The target is a gamma-glutamylcyclotransferase family protein from Bacillaceae, possibly a single domain of it. The binding site is built mostly from strands and loops, and it mixes aromatic, polar and charged side chains.

Target sequence: MHKVFVYGTLRKGGTNEHYLKGASCISNQCWTFGELHDTGFGYPAIKQHPSFKVFGEIYEIDDEQLKLVDELEDYEEGRENNLYDRIKMTVYTNEGEEEVFVYLGRNQLFEKSCLVESGDWLKYLLGE

The binder is an antibody Fv, with its heavy and light chains each numbered sequentially.

Starting design: VH: QVQLVQSGAEVKKPGASVKVSCKASGYTFTNSYIHWVRQAPGQGLEYMGWINRLTGYANYAQKFQGRVTMTRDTSISTVYMEVRRLRSDDTAVYYCATGPYGIEVWGQGTLVTVSS VL: DIVMTQSPSSLSASVGDRVTITCRASQNIRRWLHWYQHEPGKAPKLLIYAADNLEGGVTSRFSGSGSGTDFTLTISTLQPEDFATYYCLQANYESLTFGGGTKVDIK

Co-folded model of the target and the binder:
């Protein structure tokens, strides 16, 4: 079983939430440090930044679900041209902190991106 | 609470390199980013860059790009900052720092003296 | 990297004085500016984060204001323990930048 932090289309209410159907939600109010960007392609990406918060949810998923999420994020271990990289990062919850998988955007996703100041993708889509 | 412990003072000759360590211990609500800041005698604080200790990704201030390398060893919760091709004006106290709101928790500092 | 211009570089003041220190950023940094107090031989101490938020345990004599490019730290009634050097730090961009510092000395 793997813990994954989701902050965009995979969140509850997001366009890809069905990828996590049946998975246990460990936390629905959590965050990691980073800068959230609207890529302009209909989905967000986290750019590493020490100062800002990106809000999301933690799910516990099995190896098969992880493989499907990797495919969605265009991530393959060892591949040089991934869209995202899957890396462990610290995520903060009401219960404390955990090191969980996070999908970080690679540089090409930020070339024409814009900052999501709130750090919250679903609020951003609602015009907040 | 987070505590940052740095390696001891060093004396180096011009042209040498120095590698300062910073070990993190104790945890409550701290991020994975470790900042490096220095202060030369009689000068202000100078930001050097940061490393994300979990990803290994680092960002360097423009002045230090190409001369400074930050690395980590996750097995011992330690980050390193190396300055190469030392000059006399690299004499300074070097600090590592972290915190949930900006740079809040500081190591004790490491004096690096560069003299002929 | 952006430039943080801090003014004045030094000032002399008496206990009880109101002290104002400014920082100007070369680019918009929104509200992501922090203020630090630094005494020789000690680690810097965070006073104000994100322009106007007082750090826990810091006396309310300190306050911050501003957004965008112009920021101010104010000490309402200077006390003996406030004679130190003060720095602003921008944290909006990936490479953070300190201002040049303001030394506050006894008049």
């Amino acid at each position: 079983m793997h813990k994954v932090f989701v902050y965009g289309t995979l969140r509850k209410g997001g366009t890809n939430e069905h990828y996590l159907k049946g998975a246990s939600c460990i936390s629905n109010q959590c965050w990691t440090f980073g800068e959230l960007h609207d890529t302009g392609f209909g989905y967000p990406a986290i750019k590493q930044h020490p100062s800002f918060k990106v809000f999301g949810e933690i799910y516990e998923i099995d190896d098969e679900q992880l493989k499907l999420v990797d495919e969605l994020e265009d991530y393959e271990e060892g591949r040089e041209n991934n869209l995202y990289d899957r890396i462990k990062m610290t995520v903060y919850t009401n219960e404390g902190e955990e090191e969980v998988f996070v999908y970080l955007g690679r540089n090409q996703l930020f070339e024409k991106s814009c900052l999501v100041e709130s750090g919250d993708w679903l609020k951003y889509l609602l015009g907040e | 609470q987070v505590q940052l412990v740095q390696s001891g003072a060093e004396v180096k000759k011009p042209g040498a390199s120095v590698k300062v360590s910073c070990k993190a211990s104790g945890y409550t609500f701290t991020n994975s980013y470790i900042h490096w800041v220095r202060q030369a005698p009689g000068q202000g604080l100078e930001y050097m860059g940061w490393i994300n200790r979990l990803t290994g990704y680092a960002n360097y201030a423009q002045k230090f790009q190409g001369r400074v390398t930050m690395t980590r060893d996750t097995s011992i919760s330690t980050v390193y900052m190396e300055v190469r091709r030392l000059r006399s004006d690299d004499t300074a106290v070097y600090y590592c720092a972290t915190g949930p709101y900006g740079i809040e928790v500081w190591g004790q500092g490491t004096l690096v003296t560069v003299s002929s | 990297d952006i430039v943080m211009t801090q003014s004045p570089s030094s000032l002399s003041a008496s206990v009880g004085d109101r002290v104002t220190i400014t920082c100007r950023a070369s680019q918009n940094i929104r509200r992501w500016l922090h203020w630090y107090q630094h005494e020789p031989g000690k680690a810097p101490k965070l006073l104000i984060y994100a322009a106007d938020n007082l750090e826990g345990g810091v006396t309310s004599r300190f306050s911050g204001s501003g957004s965008g490019t112009d920021f101010t730290l104010t000490i309402s009634t200077l006390q003996p323990e406030d004679f130190a050097t003060y720095y602003c730090l921008q944290a909006n961009y990936e490479s953070l930048t300190f201002g040049g510092g303001t030394k506050v000395d006894i008049k």

All structures and binding effects described here are predicted by computation, and none is measured. Each step mutates the best design so far, called the parent sequence, and is compared with it. Antibody residues are labelled heavy or light.

## Step 1: heavy 54 and light 91

Heavy L54R/light A91Y is predicted to impair binding, and the parent sequence stays. Heavy Leu54, in CDR-H2, lies against target Met89, Thr90 and Glu99, while light Ala91, in CDR-L3, hydrogen bonds to target Ser51 through its backbone. The variant cannot be placed reliably, so its contacts are unknown. Either larger side chain might crowd the interface, but their effects cannot be separated.

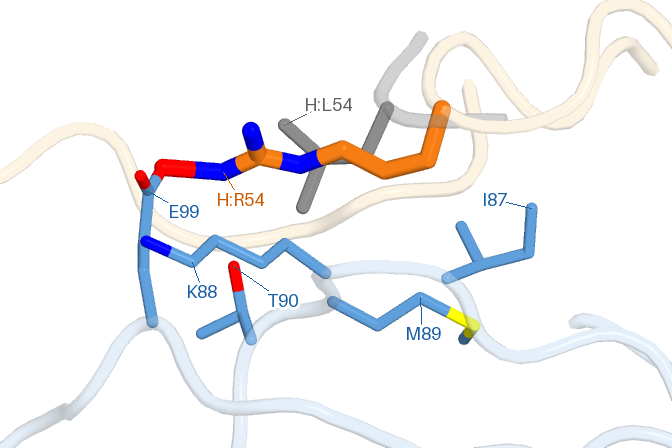
Heavy L54R near target Met89, Thr90 and Glu99, with the old side chain gray, the new one orange and target residues blue, as in all close-ups. Only one of the repeated predictions is pictured each time, with dashes for its possible hydrogen bonds; some don't hold up in repeat predictions, and the text doesn't count them.

## Step 2: heavy 33 and light 30

With heavy Y33K/light R30H, the modelled interface deteriorates sharply, and both mutations are dropped. Heavy Tyr33, in CDR-H1, rests against target Phe33, His49 and Pro50 and hydrogen bonds to the His49 backbone. Light Arg30, in CDR-L1, forms a salt bridge with target Glu117. No dependable pose emerges for the variant. Lysine lacks the flat ring and histidine is shorter and mostly uncharged, so either could contribute.

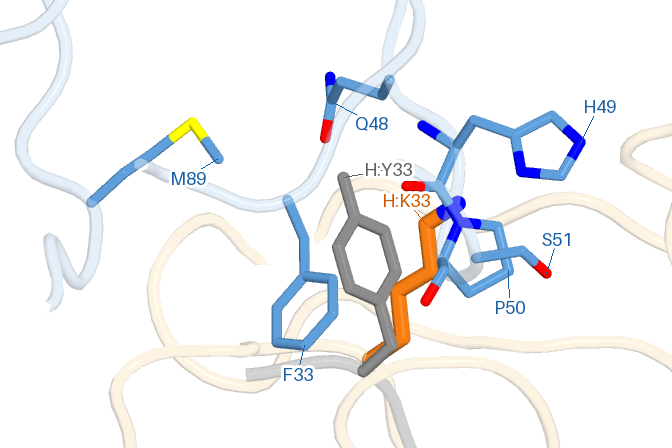
Heavy Y33K, laid onto the parent sequence's pose, with target Phe33, His49 and Pro50.

## Step 3: heavy 31

Heavy N31I is inferior by the score and is set aside. Heavy Asn31, in CDR-H1, contacts target Phe33. A hydrophobic isoleucine might seem a natural partner for that ring, but the variant's position on the target is uncertain, and the contacts offer no explanation.

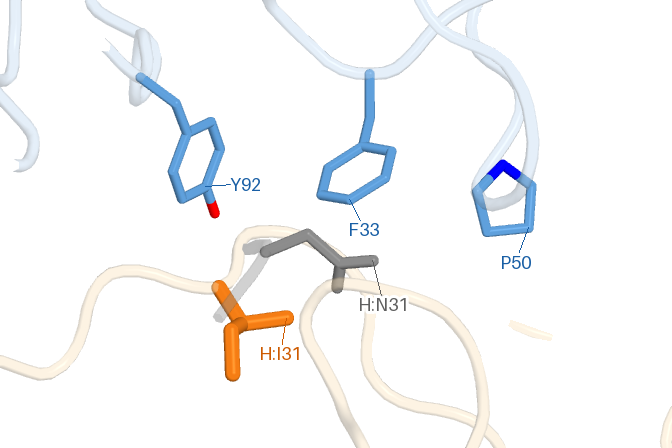
Heavy N31I beside target Phe33, Pro50 and Tyr92.

## Step 4: heavy 33

Heavy Y33W is predicted to impair binding severely, so tyrosine stays. Tryptophan is still aromatic, but it is bulkier and has no hydroxyl. The model settles on no convincing arrangement to replace the tyrosine's fit against target Phe33, His49 and Pro50. This suggests that the spot needs the shape of tyrosine, and perhaps its hydrogen bond to the His49 backbone.

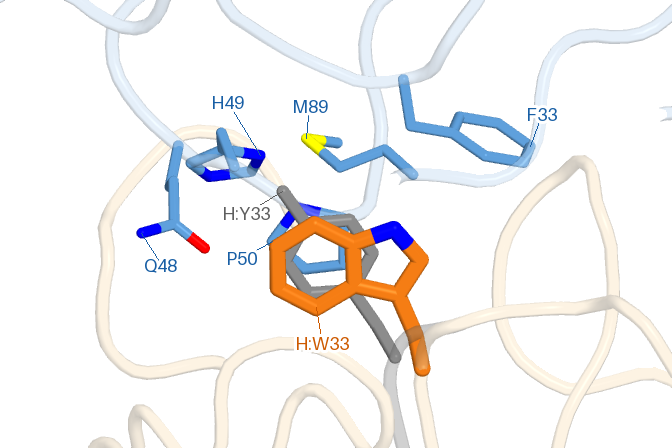
Heavy Y33W among target Phe33, Gln48, His49 and Pro50.

## Step 5: heavy 57

The modelled interface deteriorates with heavy Y57D, which is discarded. Heavy Tyr57, in CDR-H2, covers target Gln48, whereas the aspartate variant has no trustworthy pose. A short, charged side chain probably cannot supply the broad contact surface of a ring.

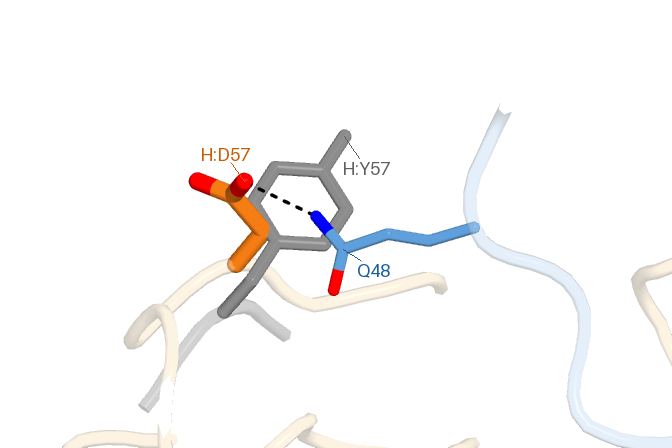
Heavy Y57D next to target Gln48.

## Step 6: light 94

Light E94F is far inferior by the score, and the parent sequence is kept. Light Glu94, in CDR-L3, makes a salt bridge with target Lys47. Phenylalanine cannot pair with that charge, and the predicted binding mode becomes uncertain. Losing the ion pair is a likely cause, although the ring's bulk may also matter.

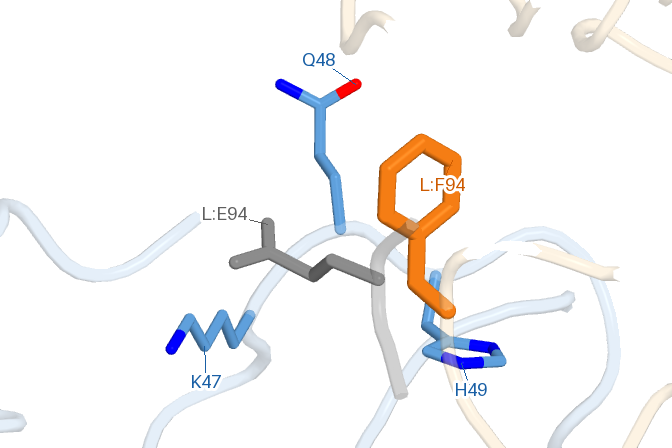
Light E94F with target Lys47, Gln48 and His49.

## Step 7: light 93

Light Y93A is predicted to improve binding and enters the parent sequence. Light Tyr93, in CDR-L3, hydrogen bonds to target His49 through its own backbone, and alanine does the same. The ring therefore appears dispensable. Removing it may let the loop settle more easily, but the unchanged contact does not explain the gain.

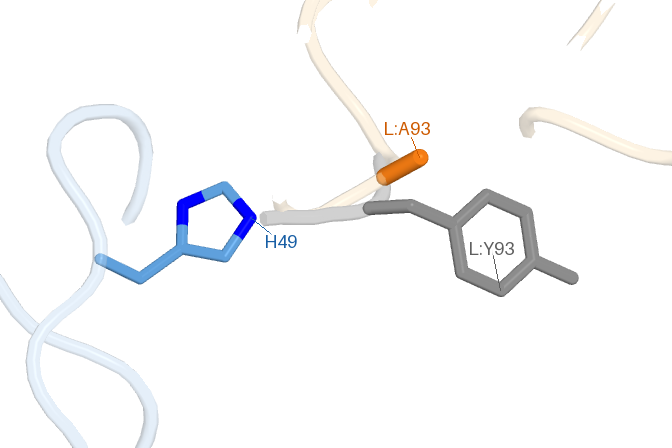
Light Y93A beside target His49.

## Step 8: heavy 100

The modelled interface improves with heavy P100F, which is carried forward. Heavy Pro100, in CDR-H3, only grazes target Phe33, whereas phenylalanine nestles against both Phe33 and Tyr92. The larger ring plausibly covers an aromatic patch that proline leaves mostly unused. Elsewhere, heavy Leu54 gains contact with target Thr90 and heavy Thr55 with target Met89, while a salt bridge between heavy Arg53 and target Glu99 is lost.

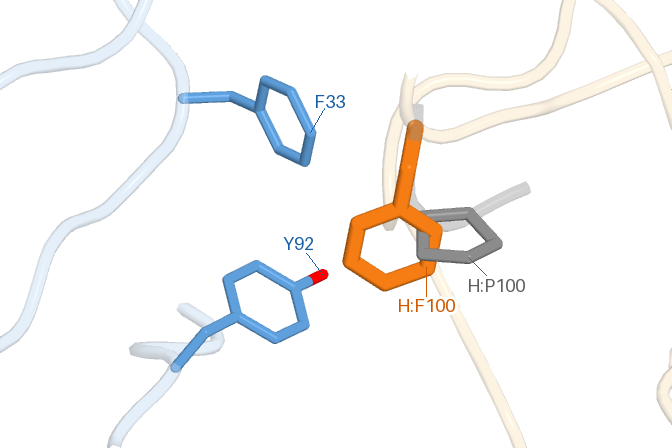
Heavy P100F with target Phe33 and Tyr92.

## Step 9: light 30

Light R30G is predicted to impair binding and is not retained. The salt bridge from light Arg30 to target Glu117 disappears, and glycine makes no lasting contact in its place. Light Trp32 gains contact with target Ser51, while heavy Leu54 loses its contact with target Thr90. The missing charge may account for the decline, as may the extra loop flexibility that glycine allows.

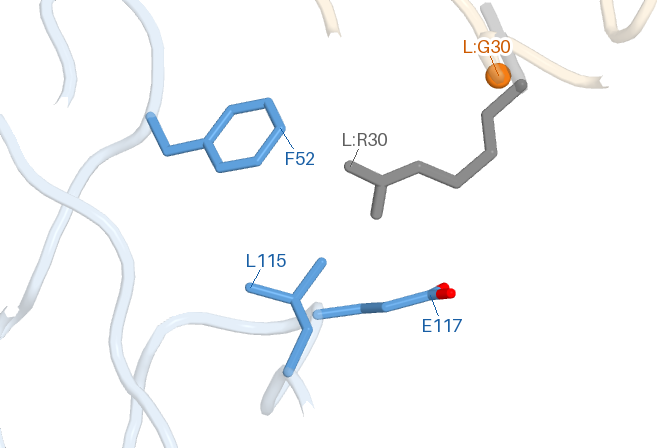
Light R30G near target Phe52, Leu115 and Glu117.

## Step 10: heavy 54 and 99

Heavy L54S/G99R is about level by the score, so the parent sequence stands. Heavy Ser54 keeps the leucine's contact with target Met89 and trades those with Thr90 and Glu99 for a hydrogen bond to the Lys88 backbone. In CDR-H3, heavy Gly99 skims target Phe33, and arginine finds no steady partner.

The heavy Thr30 backbone gains a hydrogen bond to target Thr90, and light Arg30 meets target Phe52. However, heavy Phe100 loses target Phe33 and Tyr92, and heavy Thr55 loses target Met89. These gains and losses may cancel.

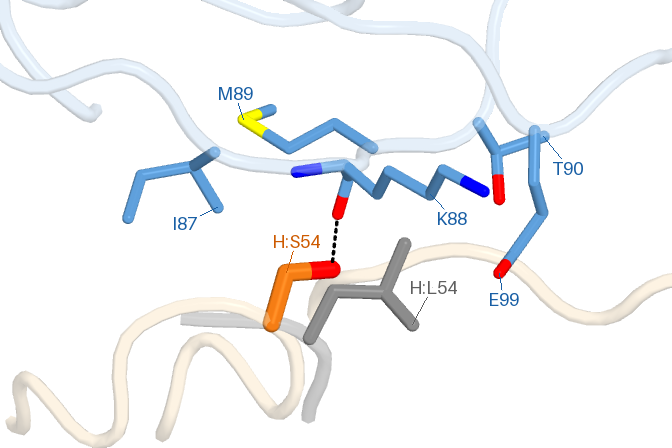
Heavy L54S alongside target Lys88, Met89, Thr90 and Glu99.

## Step 11: heavy 54 and 57

Under heavy L54F/Y57P, the modelled interface deteriorates greatly, and the pair is rejected. Heavy Phe54 only brushes target Lys88, Thr90 and Glu99, a looser fit than leucine's, and heavy Pro57 gives up the tyrosine's contact with target Gln48. Heavy Thr55 also loses its hold on Gln48.

Heavy Tyr33 now hydrogen bonds to target Gln48 instead of the His49 backbone, and the heavy Phe29 backbone bonds to target Glu97. The pattern suggests that CDR-H2 is displaced, whether by the bulky ring, the rigid proline or both.

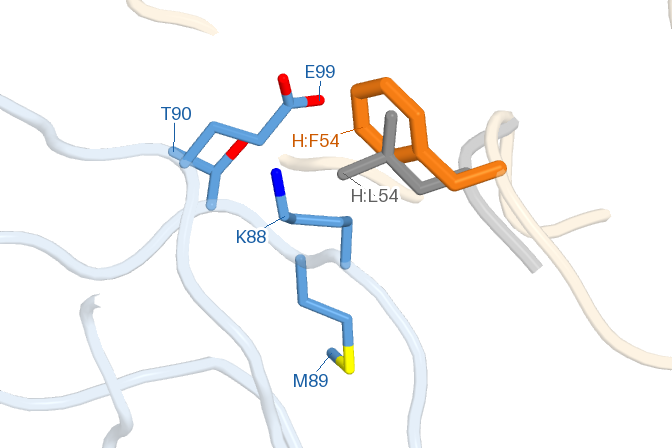
Heavy L54F near target Lys88, Met89, Thr90 and Glu99.

## Step 12: light 32

Light W32A leaves predicted binding essentially unchanged and is not adopted. Light Trp32, in CDR-L1, lies against target Phe52. Alanine still reaches that residue, and light Arg30 now touches it too. The large indole seems unnecessary here, perhaps because its neighbour can compensate.

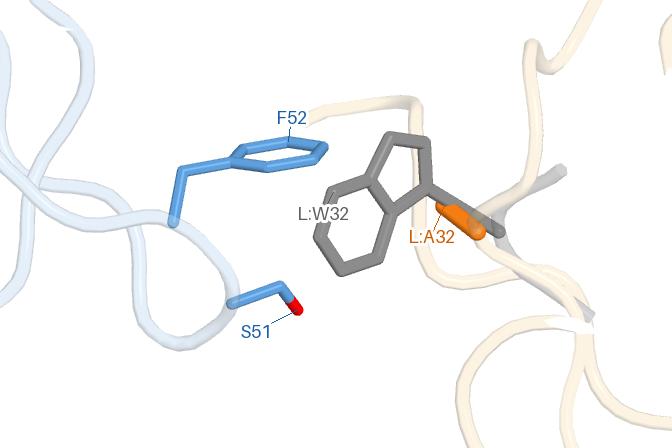
Light W32A beside target Ser51 and Phe52.

## Step 13: heavy 54

Heavy L54Q is superior by the score and joins the parent sequence. Like leucine, glutamine leans on target Met89, but it also hydrogen bonds to the Thr90 backbone and to the Thr90 and Glu99 side chains. An amide can both donate and accept hydrogen bonds, so it probably suits this partly polar surface by satisfying groups that leucine merely covers.

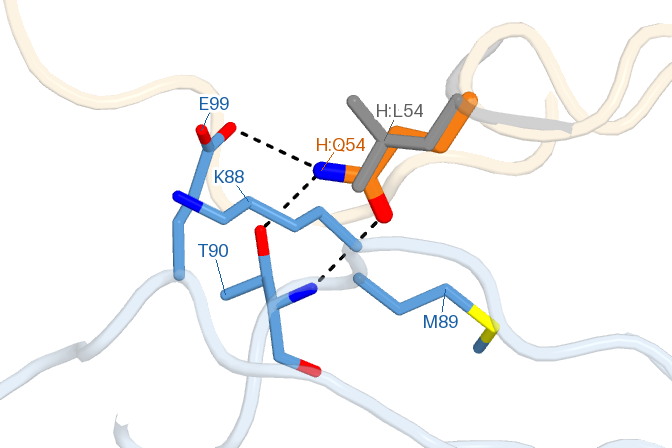
Heavy L54Q with target Met89, Thr90 and Glu99.

## Step 14: heavy 31 and 55

Heavy N31I/T55S is predicted to improve binding, and both mutations are carried forward. Heavy Ile31 gives up the asparagine's contact with target Phe33 and only lightly touches Tyr92. In CDR-H2, heavy Ser55 preserves the threonine's hydrogen bond to target Gln48 and its contact with Ile87, but no longer presses against Gln48 or Met89. The heavy Thr30 backbone switches its hydrogen bond from target Tyr92 to Thr90.

These changes do not clearly explain the gain. N31I alone is unfavorable in step 3, but the parent sequence has since changed and T55S is never tested alone, so neither mutation can take the credit.

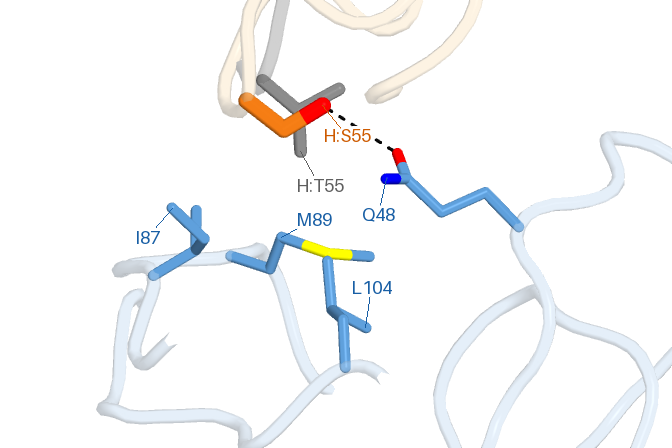
Heavy T55S among target Gln48, Ile87, Met89 and Leu104.

## Step 15: heavy 30

The modelled interface holds steady with heavy T30Y, so threonine remains. In CDR-H1, both residues contact target Glu97 and hydrogen bond to target Thr90 through their backbone. Tyrosine adds a backbone hydrogen bond to target Tyr92 without a clear benefit. Because this position works largely through its main chain, the side chain may matter little.

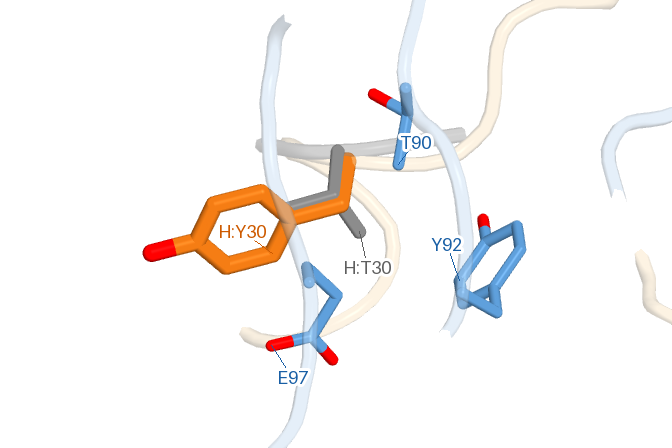
Heavy T30Y near target Thr90, Tyr92 and Glu97.

## Step 16: heavy 52

Heavy N52D is predicted to impair binding heavily, and the parent sequence is retained. Aspartate keeps the hydrogen bond that heavy Asn52, in CDR-H2, makes with target Gln48, but CDR-H1 rearranges its contacts. Heavy Tyr33 loses its bond to the target His49 backbone. Heavy Thr30 exchanges its Thr90 bond and its packing against Glu97 for backbone bonds to target Tyr92 and Glu97, and heavy Phe29 meets Tyr92.

Although similar in shape to asparagine, aspartate is charged and cannot donate a side-chain hydrogen bond. Either difference could unsettle this polar network.

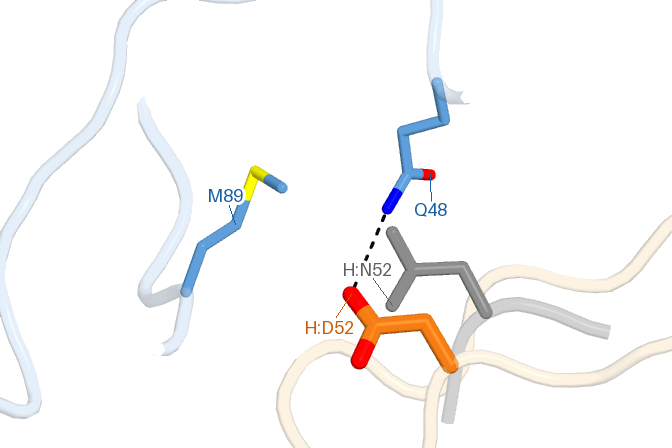
Heavy N52D beside target Gln48 and Met89.

## The resulting design

The best design comes from step 14 and carries heavy N31I/L54Q/T55S/P100F with light Y93A. It is far superior to the starting design by the score, and its interface is modelled with confidence.

Final design: VH: QVQLVQSGAEVKKPGASVKVSCKASGYTFTISYIHWVRQAPGQGLEYMGWINRQSGYANYAQKFQGRVTMTRDTSISTVYMEVRRLRSDDTAVYYCATGFYGIEVWGQGTLVTVSS VL: DIVMTQSPSSLSASVGDRVTITCRASQNIRRWLHWYQHEPGKAPKLLIYAADNLEGGVTSRFSGSGSGTDFTLTISTLQPEDFATYYCLQANAESLTFGGGTKVDIK

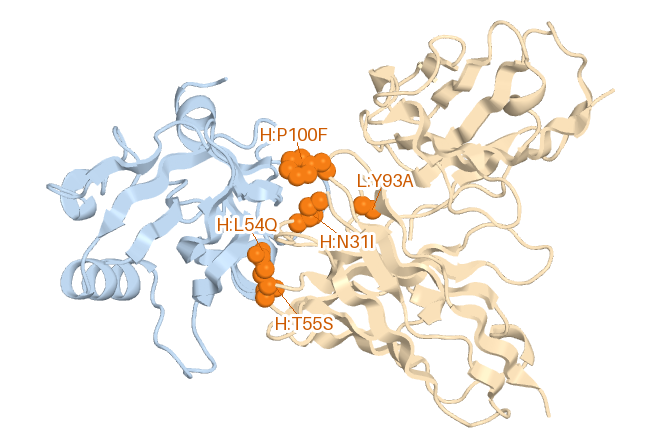
The whole final complex, with the target pale blue, the binder pale orange and side chains that differ from the start shown as orange spheres.

## What this target wants

The predictions favor a close hold on the target segment from Lys47 to Phe52. Heavy Tyr33, His35 and Trp50 surround target Pro50, with Tyr33 also bonding to the His49 backbone. Target Gln48 takes hydrogen bonds from the neutral heavy Asn52 and Ser55 and contacts the ring of heavy Tyr57. Light Glu94 supplies a negative charge for target Lys47. Light residues 91 to 93 bind target Ser51 and His49 through their backbone, and a small side chain is preferred at light 93.

On either side, the models favor an aromatic ring at heavy 100, against target Trp31, Phe33 and Tyr92, and a glutamine at heavy 54, which lies on target Met89 and hydrogen bonds to Thr90 and Glu99. Heavy 30 and light 32 appear more tolerant. Arginine is preferred to glycine at light 30, although its salt bridge is not among the final contacts.

The predictions argue against tryptophan at heavy 33, aspartate at heavy 52 or 57, and phenylalanine in place of the charge at light 94. Even seemingly conservative mutations carry large predicted costs around target Gln48 and His49, so the chemistry there is best preserved.